Swaps in a minibinder against an archaeal DsrE family protein

The target was a DsrE family protein from Archaea, possibly a single domain of it. Its site comprised a strand open to backbone pairing, flanked by largely hydrophobic surfaces.

Target sequence: MSCWILPKMEKSLHSQLRRFNNLREGIKMVKYTFLVCTEPYKYEAIDSMLNIAEAILKKGNEIRGFFFFGSGVYNIKRDINPGTTCRNIPERLEKFIMKHNIKAVGCSTWISMTGLKSECFIDGAYEEGLGDLSNWVSESEKLIVFGAGG

Starting binder, 77 residues: MSEYEEEFLLSFLESASVSNGGEVDEEVVERAKDLMKAVKEVSSPEVYEFYMKIVENGDKIIVVSENVDEEKVIERI

Predicted starting complex, target first:
Amino acid sequence: MSCWILPKMEKSLHSQLRRFNNLREGIKMVKYTFLVCTEPYKYEAIDSMLNIAEAILKKGNEIRGFFFFGSGVYNIKRDINPGTTCRNIPERLEKFIMKHNIKAVGCSTWISMTGLKSECFIDGAYEEGLGDLSNWVSESEKLIVFGAGG
Amino acid sequence: MSEYEEEFLLSFLESASVSNGGEVDEEVVERAKDLMKAVKEVSSPEVYEFYMKIVENGDKIIVVSENVDEEKVIERI
């Protein structure tokens, strides 16, 4: 009984000691904001975003949120038909934000202009104005931008 | 809100950052600030302030595009 428990205790203790050492040495957690202007199926952008986001979380860092702007607001629309050769990007995004409790926000101006209705949002997504993005950028150490020029 | 101004700044940052793995150096930030001066009088105050906040935080920015290696970005985070 005790033999199989020792490896788990060692891993847990190692993780706690590493976190203590990071705090003691002043290693600061890095907070990231994502600004996403890329429509769902452009050059694998959202897949890359989620891979990068996963890596951020695995390193113990924080994601302030995903802010969708311009054509990027279509990433939070539930009913996009991806066809037979494309995966369902809004569904993948929905699963990720729900799993990790990450804010996903569409720019309200662009949502209004495109006619996208809030009842069509993926679960966990909502709309806000550019003031939220401005605050997120101020709170974050890094800003990752997708779809410049889109 | 003007589509022209929004797309112009982000396209500029994307083009100027490709050779640097998506990172925006100080020279690019200063050029972006000069570009924003040219559009200041035609932008709404909210749009202008938003883009100036992005440009003022340019040393924080990583632009990810088709031509930027995802693995290289992951190594830097």

All structures and binding effects here were computed, and however plausible, none was measured.

In the starting model, binder K60, I62 and V64 paired with the target backbone at L143 and V145. The binder's third helix lay against target L130, L133 and V137, its fourth covered I52 and A55, and its first reached F69, W110 and A148. Each trial applied swaps to the incumbent, the best design so far, and was compared with it.

Trial 1. A quick pass on E66L+I77F predicted much weaker binding. Binder E66 had rested on target Y43, while the terminal I77 sat among target Y32, I52, A55 and I56. The variant could not be placed reliably. A rigid ring may have fitted poorly at the terminus, but either swap could have been responsible.

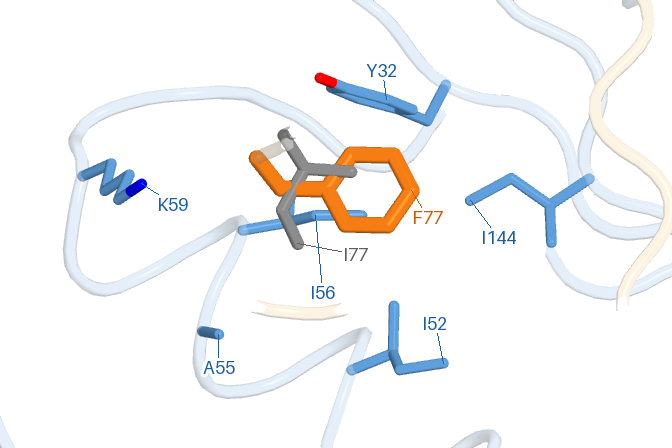
Binder I77F near target Y32, I52, A55 and I56, with the old side chain gray, the new one orange and target residues blue. Only one of the repeated predictions is pictured each time, with dashes for its possible hydrogen bonds; only those that persist from model to model count as bonds in the text.

Trial 2. With E14S+N57D, affinity was expected to fall sharply. Binder E14, in the first helix, had grazed target A148 and G149, and N57, in the third, had leaned on target V137. No dependable pose emerged. Putting a charge beside that valine was one possible cost, and shortening residue 14 another.

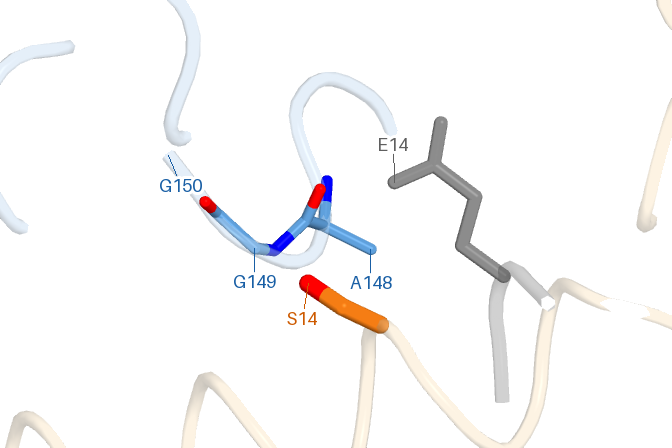
Binder E14S, laid onto the incumbent's pose, near target A148, G149 and G150.

Trial 3. Scored M1A+E6R, and the verdict was a predicted loss. Binder residue 1 had no lasting contact in either form. In the first helix, R6 kept the glutamate's contact with target F69 and added W110, while binder I62 picked up target I144. Arginine can lie well against aromatic rings, so these contacts did not explain the loss.

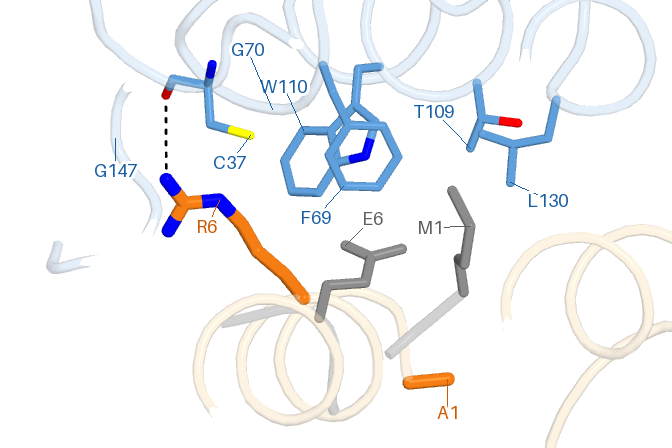
Binder E6R+M1A, with target F69, T109 and W110.

Trial 4. On a quick pass, I61V+E70R seemed to help modelled binding. In the binder strand, the smaller V61 still met target L143. In the fourth helix, E70 had packed and hydrogen-bonded with target S48 and N51, whereas R70 engaged only S48. Binder F50 gained target L35, but E6 left target F69 and V64 lost its backbone bond to target Y43. This mixed exchange gave no clear reason for the gain. Both swaps were carried into the new incumbent.

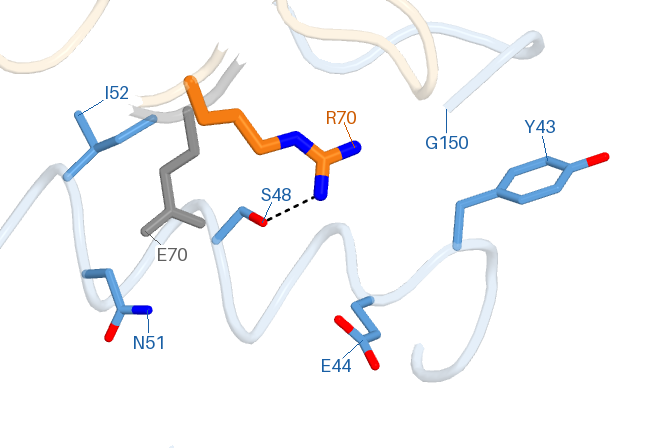
Binder E70R near target E44, S48 and N51.

Trial 5. Given F50L+K53L, predicted affinity rose greatly. Both sat in the binder's third helix. L50 kept the phenylalanine's contacts with target L35, F69 and L130 but gave up L133, which L53 now covered along with the lysine's old partner, S134. Binder E46 and V47 also reached target F69. The leucines may have fitted this hydrophobic face better than a ring and a charged chain, though their contributions were not separated. This variant became the incumbent.

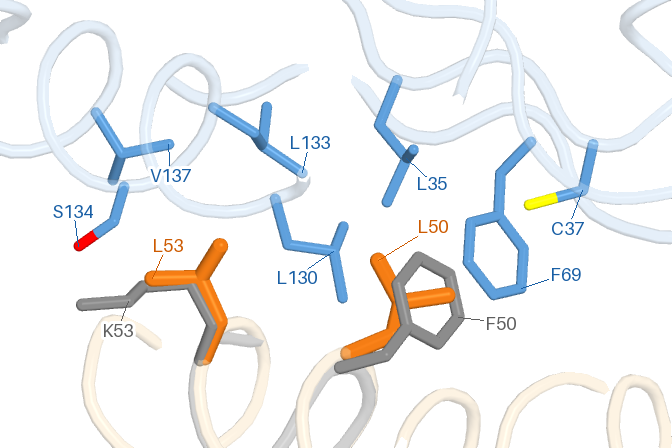
Binder F50L+K53L among target L35, F69, L130, L133 and S134.

Trial 6. Scored E7D+V63I, with a neutral verdict on predicted binding. In the binder's first helix, the shorter D7 lost the glutamate's contact with target A148, while binder L10 gained it, perhaps compensating. Strand residue 63 only brushed target V145 as either valine or isoleucine. The incumbent stayed.

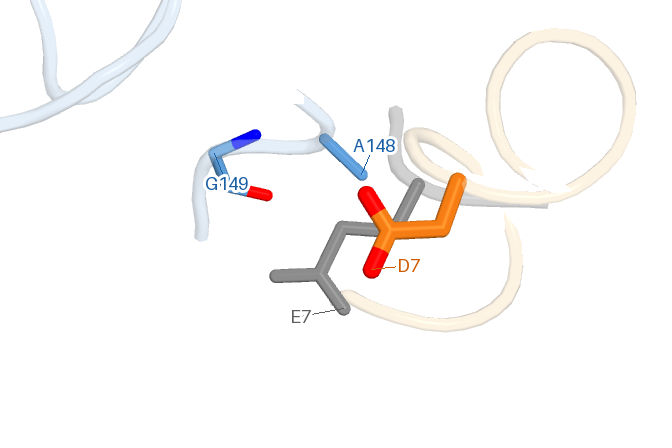
Binder E7D beside target A148 and G149.

Trial 7. A quick pass on L9Y+R70T suggested weaker computed binding. Binder residue 9, in the first helix, made no stable contact before or after. T70 preserved the arginine's hydrogen bond to target S48 and added packing against I52, which binder V64 lost. That loss may have mattered, but contacts were also gained elsewhere, leaving the cause unclear.

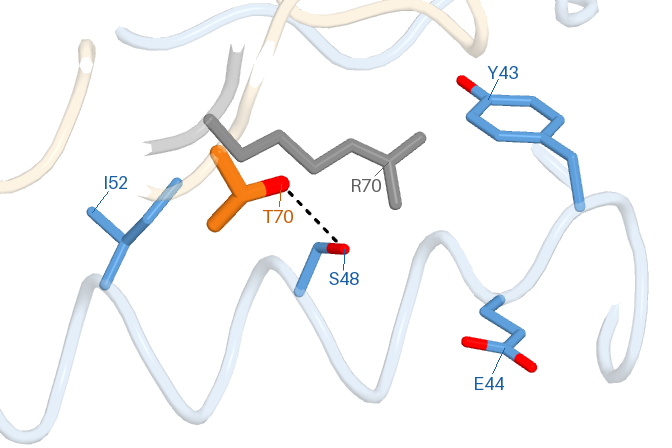
Binder R70T near target S48 and I52.

Trial 8. With S19R+V29I, affinity was expected to stay about the same. Binder residue 19 lay in a loop and residue 29 in the second helix. Neither engaged the target steadily in either form, consistent with the lack of effect, and neither swap was kept.

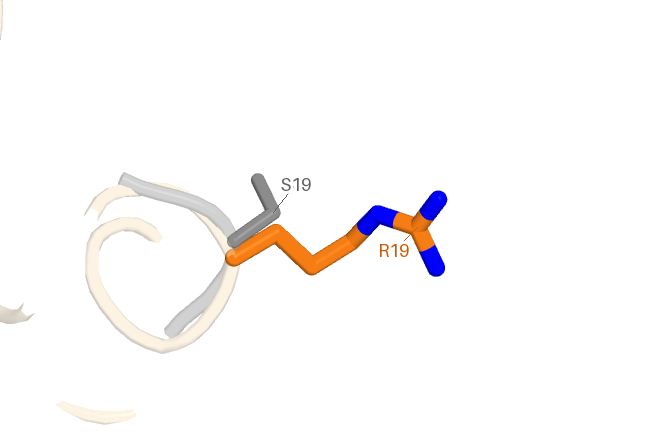
Binder S19R, with no target residue close enough to draw.

Trial 9. Scored L9Y+E66P, and the prediction was a loss. Binder Y9 again found no steady partner. In the loop, P66 retained the glutamate's contact with target Y43 and added G150. Proline may have constrained the loop unfavorably, or the tyrosine shared with trial 7 may have carried a cost that the contacts did not show.

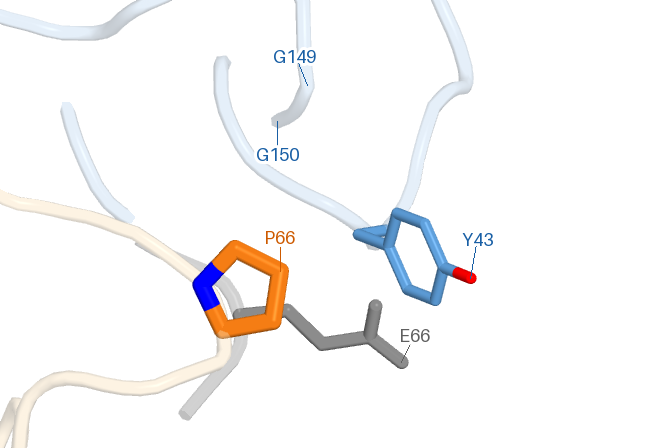
Binder E66P beside target Y43, G149 and G150.

Trial 10. On a quick pass, E23R+K60L seemed to hurt predicted binding badly. Binder loop residue E23 had only skimmed target K142. K60, at the end of the third helix, had hydrogen-bonded to the backbone of target V137 and S140, lain against E141 and K142, and paired with L143. The variant had no trustworthy pose. Lysine's amine can donate hydrogen bonds to backbone carbonyls and leucine's side chain cannot, a plausible cause.

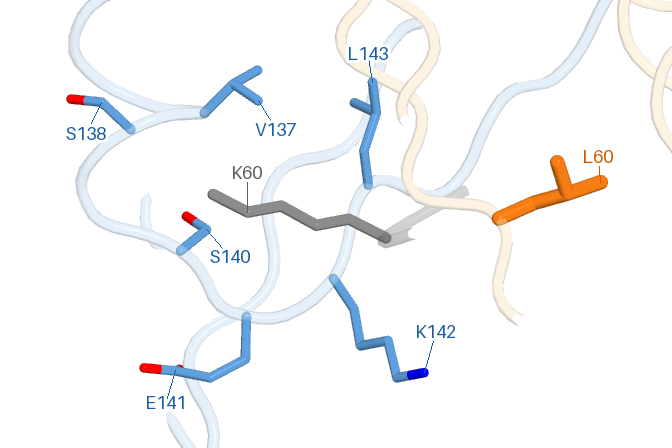
Binder K60L, laid onto the incumbent's pose, near target V137, S140, E141 and K142.

Trial 11. Given E46H+V64A, affinity was predicted to decrease. In the binder's third helix, H46 kept target F69 and T109, traded L130 for W110 and lost the glutamate's hydrogen bond to T109. In the strand, A64 held target V145 and F146 but no longer reached I52, and binder V61 left target L143. These losses may have outweighed new bonds from binder E66 and R70 to the backbone of target G150.

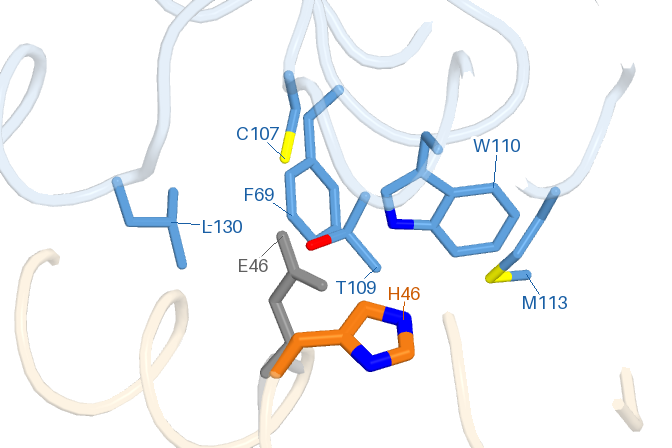
Binder E46H among target F69, T109, W110 and L130.

Trial 12. Scored L10K+E75L, and the verdict was a large predicted loss. Binder L10, in the first helix, had rested against target C37, whereas K10 found no lasting contact. Residue 75, in the fourth helix, remained at the fringe of target K59. Binder E7 also lost target A148, and V64 lost target I52. Replacing a hydrophobic contact with a charge seemed the likelier cause.

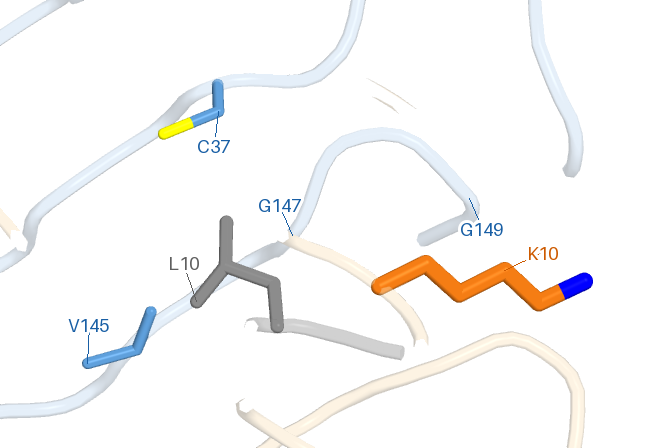
Binder L10K near target C37, V145 and G147.

Trial 13. A quick pass on L50Y+I62W predicted far weaker binding. Binder Y50 kept target L35 and F69 but exchanged L130 for C37. W62 preserved the strand pairing and added packing against target K142 and I144. The pose shifted, however, and binder E7, V47 and V64 lost target A148, F69 and I52, respectively. One or both bulky rings may have pushed the binder out of its close fit.

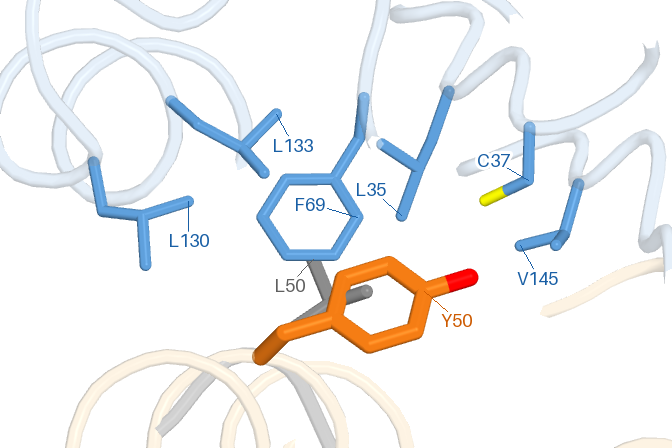
Binder L50Y among target L35, C37, F69 and L130.

Trial 14. With S2A+E6K, expected affinity fell. In the binder's first helix, residue 2 had no regular partner either way, and K6 lost the glutamate's faint touch on target W110. Target A148 passed from binder E7 to L10. These small changes explained little, although this trial and trial 3 both made position 6 positive and both fared worse.

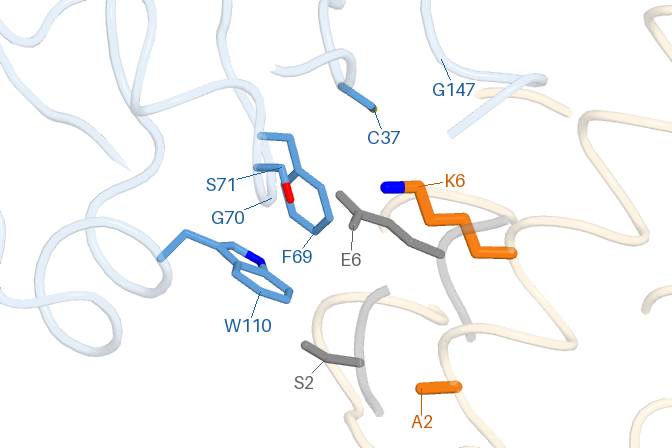
Binder E6K+S2A, with target C37, F69 and W110.

Trial 15. Scored E23D+L50Q, and the computed verdict was a heavy loss. Binder E23 had been marginal to target K142, whereas L50 had nestled against target L35, F69 and L130. The variant could not be positioned with confidence. A polar amide probably suited that nonpolar patch poorly, though a part for E23D was not excluded.

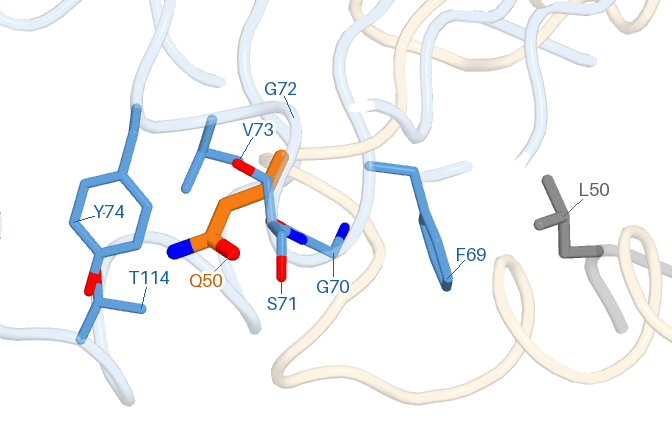
Binder L50Q, laid onto the incumbent's pose, with target F69, G70 and S71.

Trial 16. On a quick pass, E14S+E66L seemed to hurt modelled binding severely. In this incumbent, binder E14 hydrogen-bonded to the backbone of target G150, and the shorter S14 lost that contact. L66 lay on target Y43 as the glutamate had. The missing bond offered an explanation, but each swap had already appeared in a large loss, in trials 1 and 2, and neither was isolated.

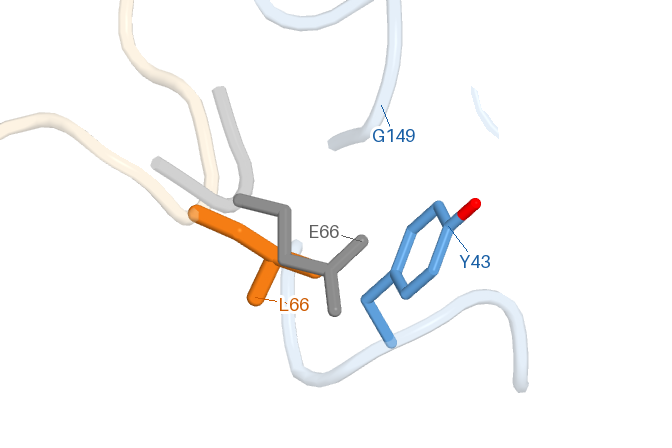
Binder E66L beside target Y43 and G149.

Trial 17. Given S11N+K60V, predicted affinity dropped steeply. Binder S11, in the first helix, had scarcely met target G150, while K60 had gripped the backbone of target V137 and S140. No reliable pose was found. As in trial 10, the amine at position 60 was gone, and a similar result with a different companion swap strengthened the inference that it mattered.

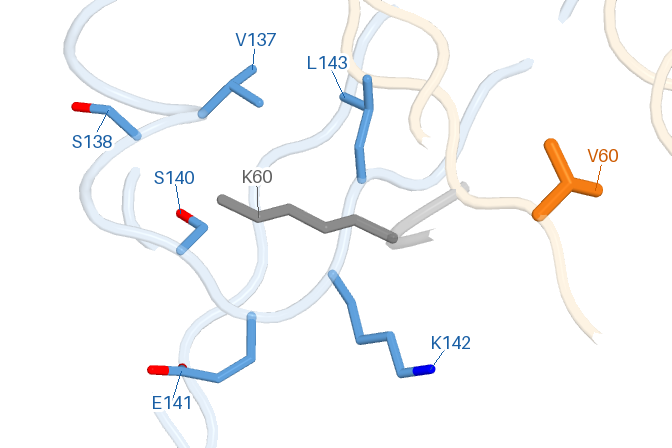
Binder K60V, laid onto the incumbent's pose, near target V137, S140 and L143.

Trial 18. Scored V64F+R70L, and the verdict was a large predicted loss. Binder F64 kept the valine's contacts, added target I144 and made backbone bonds to target Y43 and G147. L70 spread across target S48, N51 and I52 but lacked the arginine's hydrogen bond to S48, and binder E66 came off target Y43. The lost bond or crowding by the ring may have outweighed the broader packing.

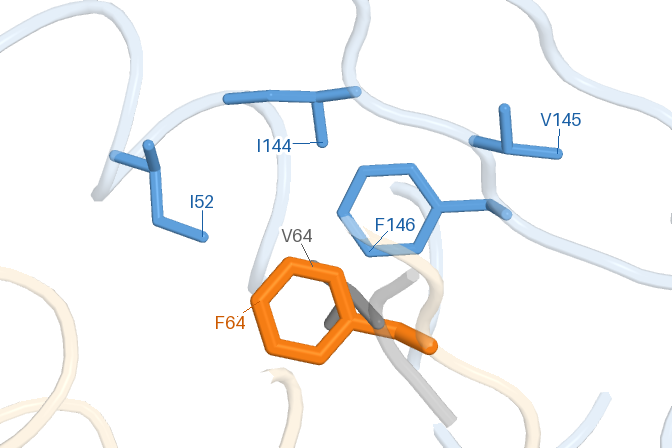
Binder V64F among target I52, I144, V145 and F146.

Trial 19. A quick pass on N57H+E75F pointed to weaker predicted binding. Binder H57 stayed against target V137, which binder L53 now also reached. F75 made a backbone hydrogen bond to target K59, which the glutamate had hardly touched. Binder E7 lost target A148, but so had residue 7 in the neutral trial 6, so the contacts left this result unexplained.

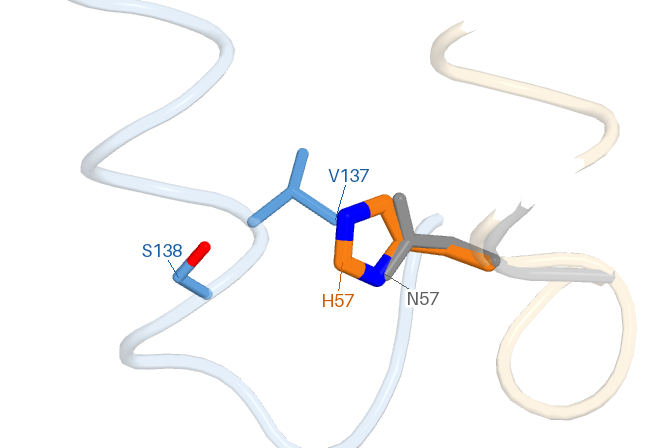
Binder N57H beside target V137 and S138.

The best design overall was the incumbent from trial 5, carrying F50L+K53L+I61V+E70R. Its interface was modelled with confidence, and it was predicted to bind far better than the start.

Final binder: MSEYEEEFLLSFLESASVSNGGEVDEEVVERAKDLMKAVKEVSSPEVYELYMLIVENGDKVIVVSENVDREKVIERI

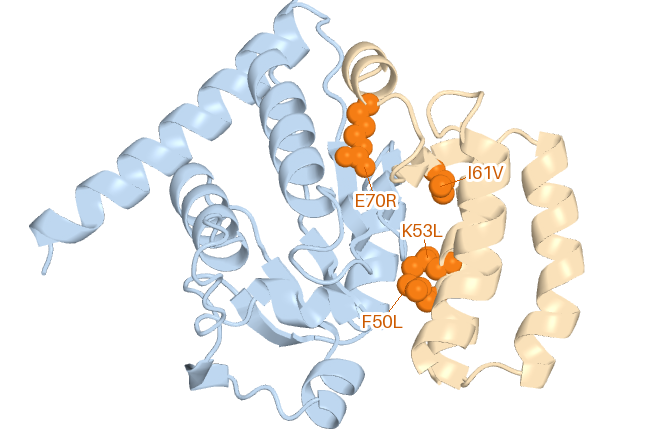
The final complex, with the target pale blue, the binder pale orange and the side chains changed by F50L+K53L+I61V+E70R as orange spheres.

For this target, the predictions favored a binder strand paired with target L143 and V145 through K60, I62 and V64. They preferred medium-sized aliphatic side chains at 61, 62 and 64, with valine at 64 reaching target I52 and F146, and lysine at 60 to bond to the backbone of target V137 and S140. The largest gain came with leucines at binder 50 and 53 together, covering target L35, F69, L130 and L133. On the other flank, aliphatic binder V73, I74 and I77 covered target I52, while in the first helix a hydrophobic L10 met target C37.

Around that core, the predictions favored side chains able to hydrogen-bond: binder E14 to target G150, E46 to target T109 and R70 to target S48. Since all swaps came in pairs, the cautions remained inferences: avoid replacing the lysine at 60, making 10 or 50 polar, putting large rings at 50, 62, 64 or 77, shortening 14 or 64, or making 6 positive. Extra contacts alone were a poor guide to better predicted binding.